Antibody mutations against a copper chaperone from Oxalobacteraceae

An aspartate on a loop of the target, a copper chaperone from Oxalobacteraceae, stood out at this site: the starting antibody Fv surrounded it with hydrogen bonds, mostly from its own backbone. All structures and outcomes here came from a predictive model, not from measurement, and real binding may differ.

Target sequence: MQTAVLNIEGMEDVACADKITELLRGIPGVSDAQVSLRDSIASVLLDASRVTPPMLARQLSAAGYPAAAREAAGGCCGGCCGG

Starting design: VH: DVQLQESGPSLVKPSQTLSLTCSVTGDSKSFILWSWIRKFPGNRLEYMGFVLNDGGTNYNPSLKSRISITRDTSKNQYYLDLNSVTTEDTATYYCANGELEYWGQGTLVTVSA VL: DIVLTQSPATLSVTPGNSVSLSCRASQSISKFLHWYQQKSHESPRLLIKYASQLLSGIPSRFSGSGSGTDFTLSINSVETEDFGMYFCQQGYSDPWTFGGGTKLEIK

Predicted structure:
Amino acid sequence: MQTAVLNIEGMEDVACADKITELLRGIPGVSDAQVSLRDSIASVLLDASRVTPPMLARQLSAAGYPAAAREAAGGCCGGCCGG
Amino acid sequence: DVQLQESGPSLVKPSQTLSLTCSVTGDSKSFILWSWIRKFPGNRLEYMGFVLNDGGTNYNPSLKSRISITRDTSKNQYYLDLNSVTTEDTATYYCANGELEYWGQGTLVTVSA
Amino acid sequence: DIVLTQSPATLSVTPGNSVSLSCRASQSISKFLHWYQQKSHESPRLLIKYASQLLSGIPSRFSGSGSGTDFTLSINSVETEDFGMYFCQQGYSDPWTFGGGTKLEIK
């Protein structure tokens, strides 16, 4: 499992954040997505053999939410690992 | 709103580890990513890296072997450790949220013998 | 790393006049370009995100434009409180980088 961070243009309100969350969670290979309106980002837990951070950014962009992908290493312990 | 404040030593000797704390107060639950940035003399800004609430990190490659960013979720604090400092690490250090909208006041750290 | 080149380095202006500040990226960064103001002894203040989106509370005399590699911050009718440093920052590719800044000063 790998964590991707996506900076997202056009996430203007809670409704947009909810739509983005649903879109990301529906993509094959995505285990979880946490979206922050205030940081304009999504943190996505993914299976790298099925989907990559650039592929997620392209799908968000195609849905009208231009996005740029970043990677994170480590993390996913305690509550998130147990959840 | 959220408030950020850096704390730590203002003077560090060469070869030592610079350790800073960012304390976050207010409505921090809306944010998931916390950044460190520094400003050198001469107005050059450098993005150092970030930590996610779950502990995931990303570091500027120029600092990768020397930098560590961590978080204590129970205290709403996150920490910067920069190892093996030189005088070139003299800068004002800031913490900020993921969008870089909310910044701490900054703390000047001088590296000098 | 993506290099952001800001010009001019210093811009002297009489209050009431309008100015434009340039930021050029070494490769396309789409609209992932953000503008900050920093006055002496203060932290950077985000003015504009995603090239053209003005943050709440920022005066409407500030505006941004551009996409790809060429970006502009415009200040219509500069006021005395506007003097200080202006930085652009790209949020497209890691590591995030800042421009070298433009100093806006009174003529």
């Amino acid at each position: 499992m790998q964590t991707a961070v996506l900076n997202i243009e056009g996430m203007e309100d809670v409704a947009c954040a909810d739509k983005i969350t649903e879109l990301l969670r529906g993509i094959p290979g995505v285990s979880d997505a946490q979206v922050s309106l205030r940081d304009s980002i999504a943190s996505v837990l993914l299976d790298a053999s099925r989907v990559t951070p650039p592929m997620l950014a392209r799908q968000l962009s195609a849905a009208g939410y231009p996005a740029a992908a970043r990677e994170a290493a480590g993390g996913c312990c305690g509550g998130c690992c147990g959840g | 709103d959220v408030q950020l404040q850096e704390s730590g030593p203002s003077l560090v000797k060469p070869s030592q580890t610079l350790s800073l704390t960012c304390s976050v107060t207010g409505d921090s639950k809306s944010f998931i990513l916390w950044s460190w940035i520094r400003k050198f003399p001469g107005n050059r800004l450098e993005y150092m890296g970030f930590v996610l609430n779950d502990g995931g990190t990303n570091y500027n490659p120029s600092l990768k072997s020397r930098i560590s960013i961590t978080r204590d979720t129970s205290k709403n604090q996150y920490y910067l450790d920069l190892n093996s400092v030189t005088t070139e690490d003299t800068a004002t250090y800031y913490c900020a949220n993921g969008e870089l909208e909310y910044w701490g006041q900054g703390t000047l750290v001088t590296v000098s013998a | 790393d993506i290099v952001l080149t800001q010009s001019p380095a210093t811009l002297s202006v009489t209050p009431g006049n309008s100015v434009s500040l340039s930021c050029r990226a070494s490769q396309s960064i789409s609209k992932f370009l953000h503008w900050y103001q920093q006055k002496s002894h203060e932290s950077p203040r985000l003015l504009i995100k995603y090239a053209s989106q003005l943050l709440s509370g920022i005066p409407s005399r500030f505006s941004g434009s551009g996409s790809g590699t060429d970006f502009t911050l415009s200040i219509n009718s500069v006021e005395t409180e506007d003097f200080g440093m202006y930085f652009c920052q790209q949020g497209y590719s890691d590591p995030w980088t800042f421009g070298g800044g433009t100093k806006l000063e009174i003529k």

That aspartate, D39, was held between CDR-H1 and CDR-H3. Elsewhere on the target, R70 met CDR-H2 and CDR-L3, while N7 faced VL. Binder residues carry a VH or VL label, unlabelled residues belong to the target, and numbering is sequential along each chain.

1. The first candidate, VH I32G in CDR-H1, gave a large predicted loss against the start. The isoleucine had rested against S36 and I41 while its backbone hydrogen-bonded to D39. With glycine, the complex could not be modelled confidently. Removing the side chain probably cost both the packing and some of the loop's rigidity.

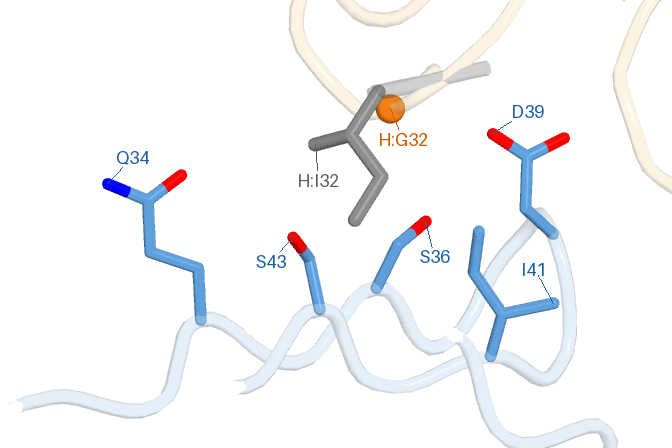
VH I32G laid onto the earlier pose, with the old side chain gray, the new residue orange, and target residues including S36, D39 and I41 blue. Each close-up shows one of several predicted models, with close polar atoms joined by dashes; the text goes by what most predictions agree on, which may be fewer bonds.

2. With VH N58R in CDR-H2, predicted affinity decreased sharply. The asparagine had hydrogen-bonded to the backbone of E71, and the mutant had no reliable pose. Arginine may have been too long to make that bond, and its charge unwelcome near R70.

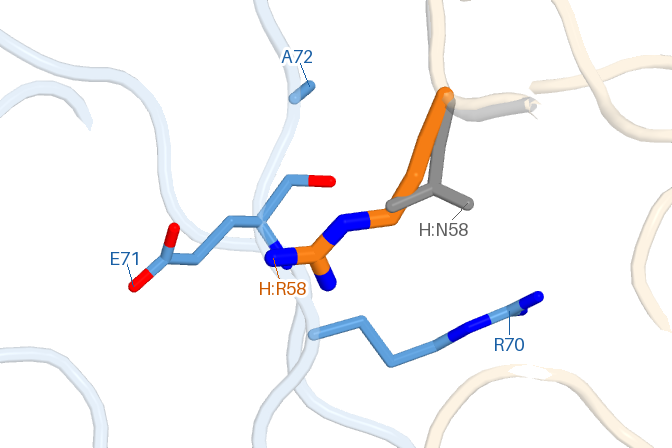
VH N58R laid onto the earlier pose, beside target R70, E71 and A72.

3. VH T57Y, also in CDR-H2, was computed to be favorable and became the best design so far. The backbone-to-backbone hydrogen bond with A73 survived, and the tyrosine added packing against A73 and G74. Such small residues leave room for a ring to lie close to the main chain, which likely explained the gain. Elsewhere, VL Q53 gained a hydrogen bond to E9, and VH D54 lost its backbone bond with C76.

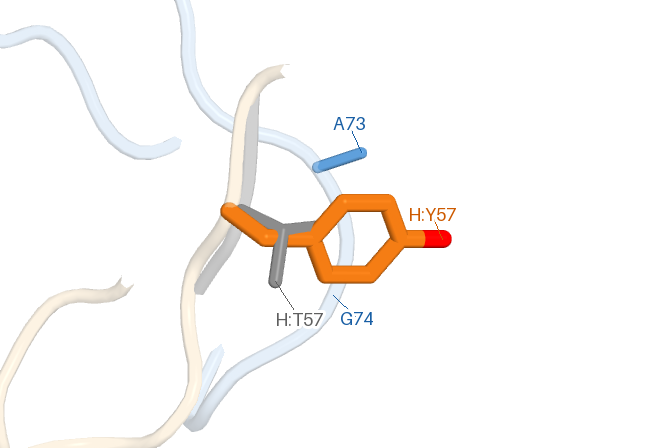
VH T57Y with target A73 and G74.

4. Adding VH L33E in CDR-H1 produced a far poorer predicted binder. The leucine had covered V5 and I41, with its backbone bonded to D39. The glutamate instead formed a salt bridge with the target's R58, outside the original site, and VL contacts with P66, E9 and R70 were lost. A carboxylate was presumably hard to bury against hydrophobic residues and beside the acidic D39.

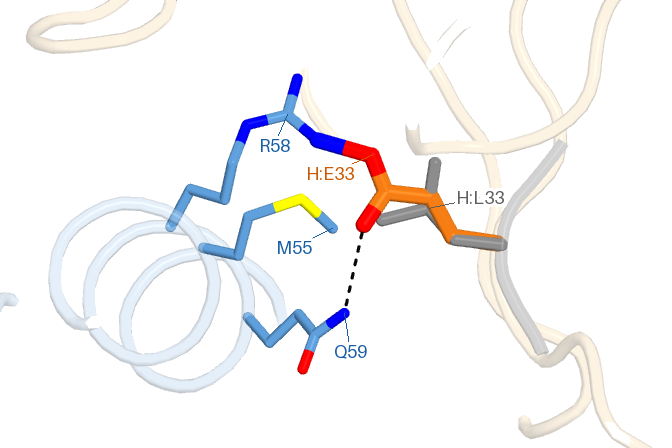
VH L33E with target M55, R58 and Q59, the old binder laid onto the new pose.

5. The opposite charge, VH L33R, was computed to be strongly unfavorable. No trustworthy pose emerged to show what replaced the leucine's contacts. Taken with the glutamate, this suggested that the patch formed by V5 and I41 needed a nonpolar partner.

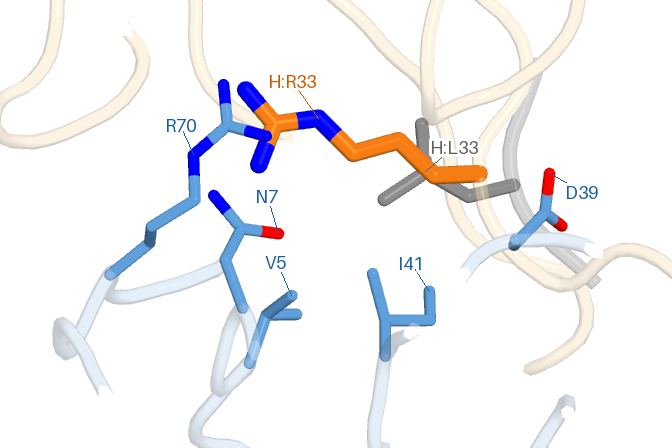
VH L33R laid onto the earlier pose, near target V5, D39 and I41.

6. In CDR-H3, VH E99Y brought a predicted loss. The glutamate had hydrogen-bonded to S40 and, through its backbone, to D39. Tyrosine lay against both residues but made neither bond, and a new backbone bond from VL G91 to N7 did not compensate. This polar loop seemed to reward hydrogen bonding more than bulk.

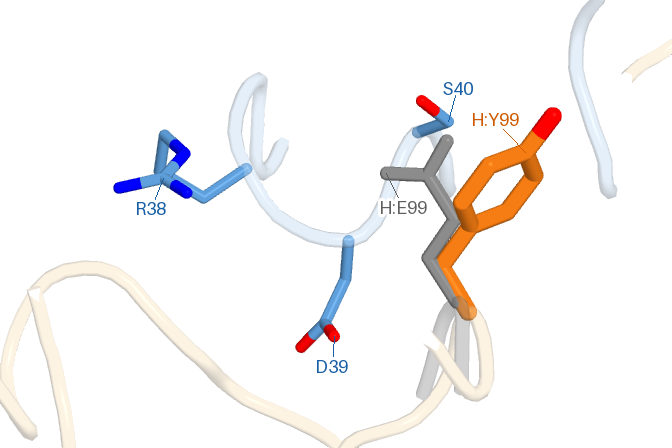
VH E99Y with target R38, D39 and S40.

7. Predicted affinity decreased steeply with VL D94T in CDR-L3. The aspartate had packed against R70 and formed a salt bridge with it, whereas threonine only grazed it. Since the two side chains are similar in size, the missing negative charge was the likeliest cause.

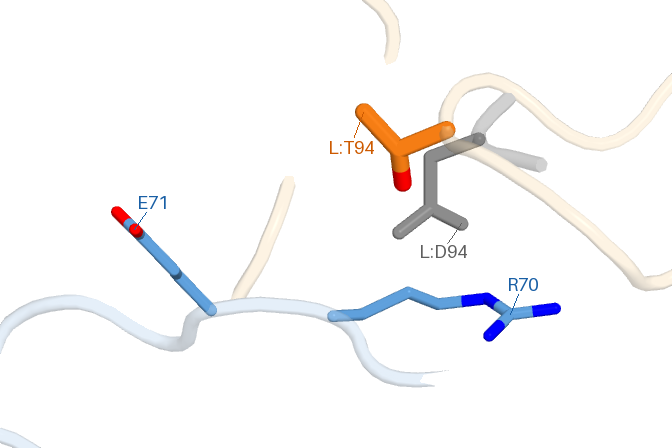
VL D94T with target R70 and E71.

8. VH I32N made a much poorer predicted binder. In the best design so far, the isoleucine touched Q34, S36 and I41; with asparagine, the antibody could not be placed with confidence. A polar side chain of similar size thus fared like glycine, pointing to a need for hydrophobic bulk here.

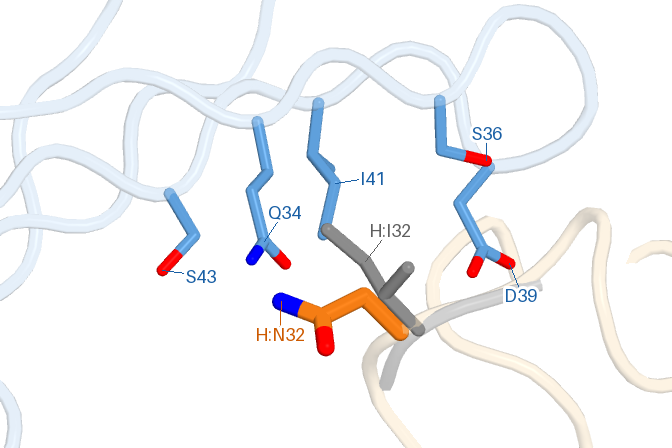
VH I32N laid onto the earlier pose, near target Q34, S36 and I41.

9. VL W96Y in CDR-L3 left predicted affinity about the same and was not kept. Tryptophan had packed against N7 and R70. Tyrosine hydrogen-bonded to both and still leaned on R70. VL Y50 and the VL G91 backbone also gained bonds to N7, while VL D94 lost its packing on R70. The added polar contacts apparently just balanced the lost packing.

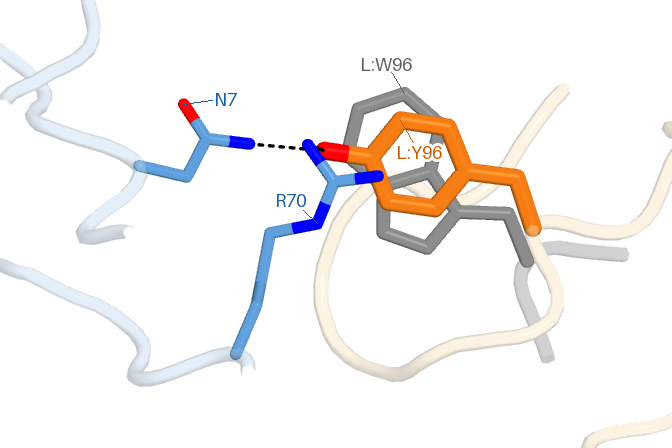
VL W96Y with target N7 and R70.

10. VH G98N in CDR-H3 was computed to be unfavorable. The asparagine kept glycine's backbone bond to D39, added hydrogen bonds to N7 and the D39 backbone, and touched I41, while VH E99 shifted its packing from D39 to S40. These richer contacts did not explain the loss. Strain in the loop or the cost of burying an amide may have outweighed them.

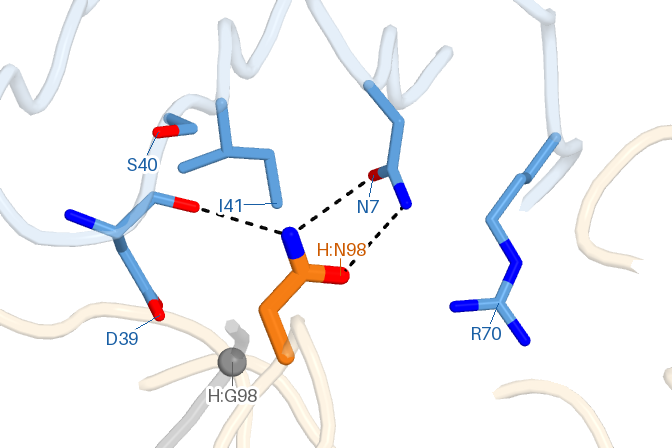
VH G98N with target N7, D39, S40 and I41.

11. A large predicted loss followed VL F32V in CDR-L1. The phenylalanine ring had spread across P66, A67 and A68, but valine made no persistent contact with the target. Being hydrophobic was evidently not enough without the reach to meet these small residues.

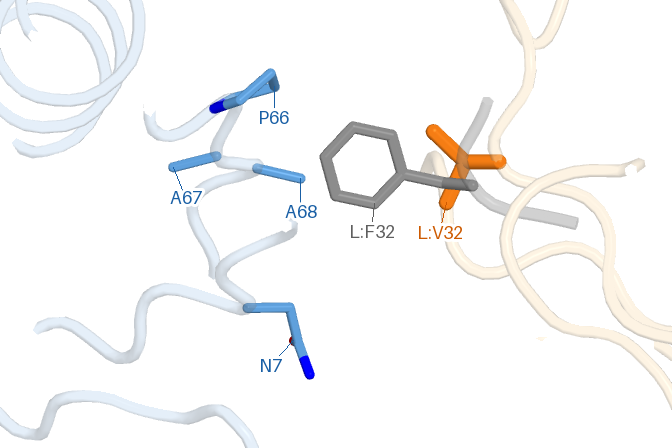
VL F32V with target N7, P66, A67 and A68.

12. VL D94E was computed to be roughly neutral, so the aspartate stayed. Glutamate preserved both the packing and the salt bridge with R70. Set beside the threonine result, this suggested that charge mattered more than exact length.

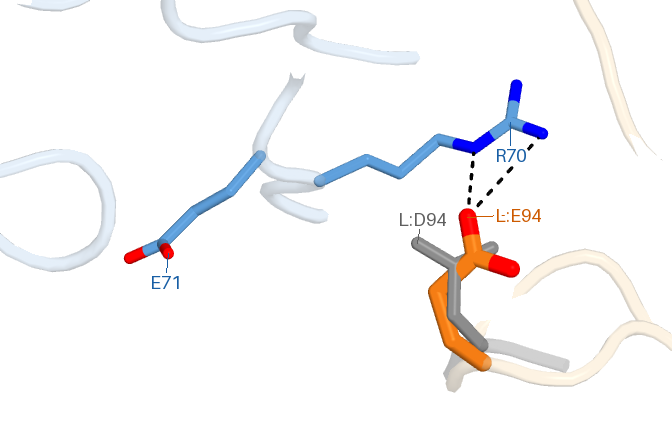
VL D94E with target R70 and E71.

13. The candidate carrying VH F50Y in CDR-H2 was a poorer predicted binder. The ring still met V5 and R70 but exchanged its contact with A72 for a hydrogen bond to the E71 backbone, and the VL G91 backbone gained one to N7. Fitting a hydroxyl into this partly nonpolar spot perhaps cost more than the bonds returned.

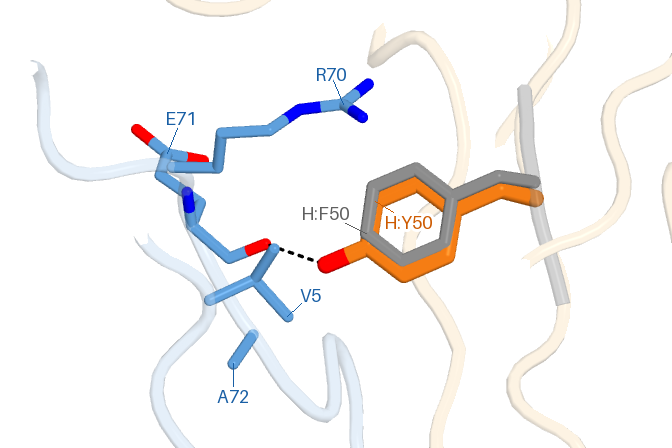
VH F50Y with target V5, R70, E71 and A72.

14. VL G91A in CDR-L3 gave a predicted gain and was carried forward with VH T57Y. Glycine had only brushed N7 and A68, whereas the alanine backbone hydrogen-bonded to N7. VL Y50 also gained a hydrogen bond and packing there, although VL W96 lost its N7 contact and VL Q53 its bond to E9. The same backbone bond had appeared in candidates that did not improve, so the methyl group may have helped by steadying the loop as well.

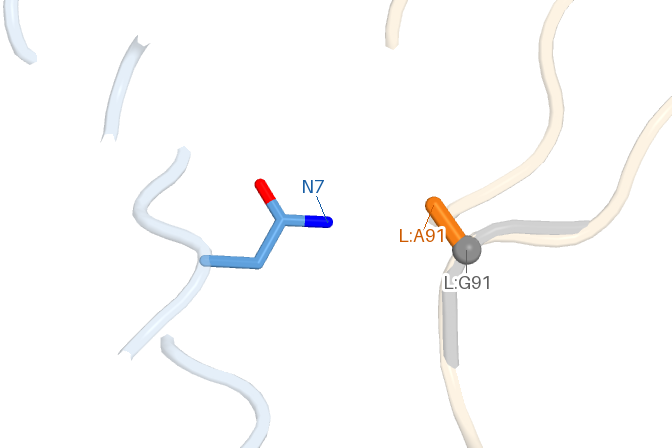
VL G91A with target N7.

15. VH L33E, repeated on this new background, greatly decreased predicted affinity. The leucine's packing against I41 and backbone bond to D39 gave way to a salt bridge with the target's R58 and a hydrogen bond to Q59, in a different pose. Those new bonds most likely reflected displacement from the original site.

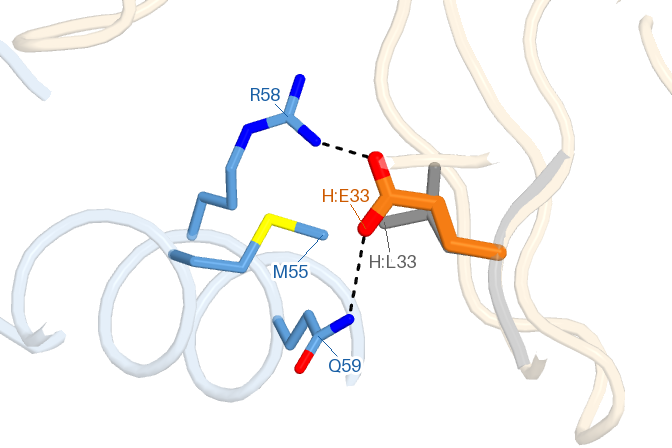
VH L33E with target M55, R58 and Q59, the old binder overlaid on the new pose.

16. With VH E99N, predicted affinity increased, making this the best design so far. Asparagine retained the packing against D39 and the hydrogen bond to S40, and added a bond to the R38 backbone. Unlike a carboxylate, an amide can donate hydrogen bonds, and removing a negative charge beside D39 may also have helped.

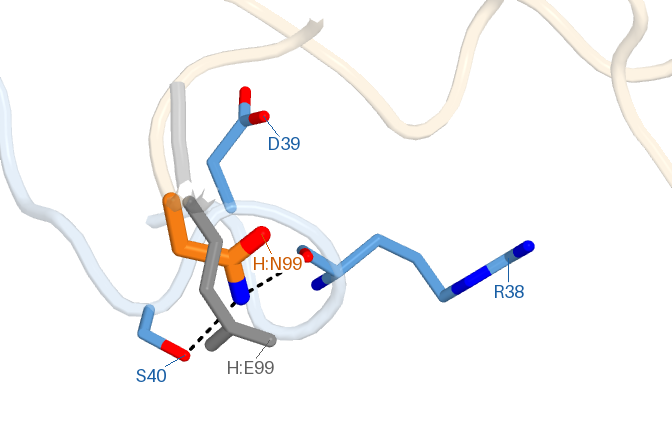
VH E99N with target R38, D39 and S40.

17. VL D94L was computed to be highly unfavorable. Leucine could not replace the aspartate's salt bridge with R70, and the modelled pose was uncertain. As with threonine, the simplest reading was that R70 needed an acidic partner.

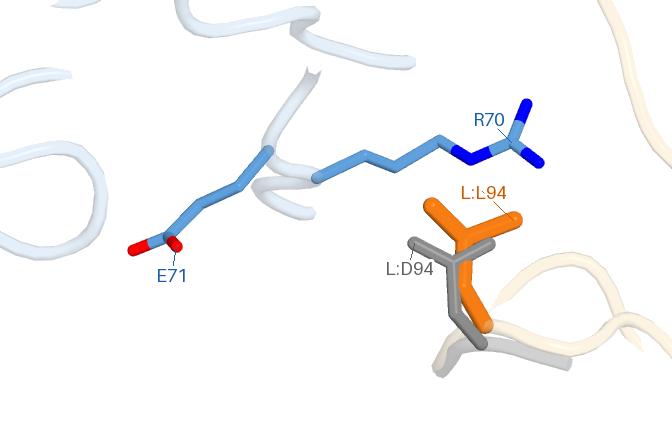
VL D94L laid onto the earlier pose, beside target R70 and E71.

18. VL Y50W in CDR-L2 made little difference to predicted affinity and was not adopted. Tryptophan still covered N7, I8 and E9 but lacked the tyrosine's hydrogen bonds to N7 and the I8 backbone, and VL F32 lost contact with N7. Either the larger ring compensated or those bonds contributed little.

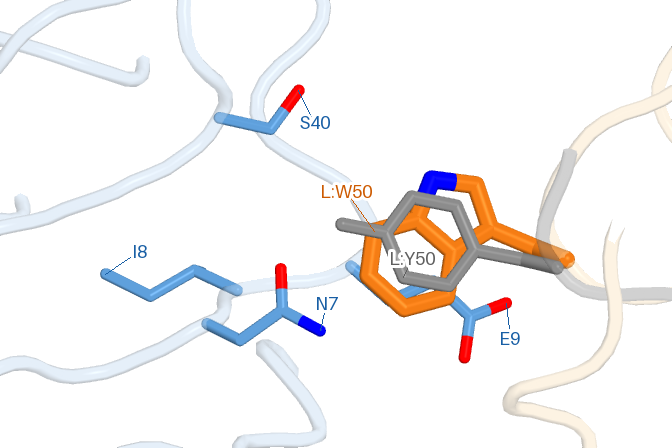
VL Y50W with target N7, I8, E9 and S40.

The best design overall was VH T57Y + VH E99N + VL G91A. It was a far better predicted binder than the start, with a confidently modelled interface.

Final design: VH: DVQLQESGPSLVKPSQTLSLTCSVTGDSKSFILWSWIRKFPGNRLEYMGFVLNDGGYNYNPSLKSRISITRDTSKNQYYLDLNSVTTEDTATYYCANGNLEYWGQGTLVTVSA VL: DIVLTQSPATLSVTPGNSVSLSCRASQSISKFLHWYQQKSHESPRLLIKYASQLLSGIPSRFSGSGSGTDFTLSINSVETEDFGMYFCQQAYSDPWTFGGGTKLEIK

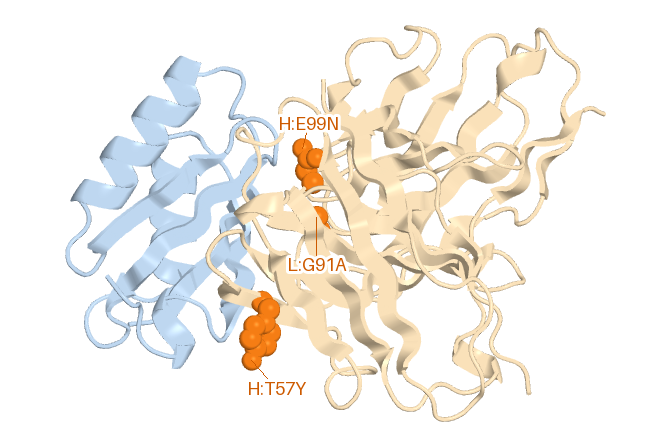
The whole final complex, with the target pale blue, the binder pale orange and the side chains that differ from the start as orange spheres.

Around the target's D39, the predictions favored backbone hydrogen bonds supported by hydrophobic side chains, with VH I32 and VH L33 covering I41 and its neighbors. In CDR-H3 they preferred glycine at VH 98 and a small, neutral hydrogen-bonding residue at VH 99. Along R70 to G74, they favored an acid of either length at VL 94, phenylalanine at VH 50, asparagine at VH 58 and tyrosine at VH 57. Near N7 and P66 to A68, they preferred alanine at VL 91 and the reach of phenylalanine at VL 32, while VL 50 and VL 96 each accepted tyrosine or tryptophan.

The predictions argued most strongly against charge at VH 33, glycine or a polar amide at VH 32, arginine at VH 58, a short side chain at VL 32 and loss of the acid facing R70. Extra hydrogen bonds alone were a poor guide, since VH G98N and VH F50Y both added them and still lowered predicted affinity.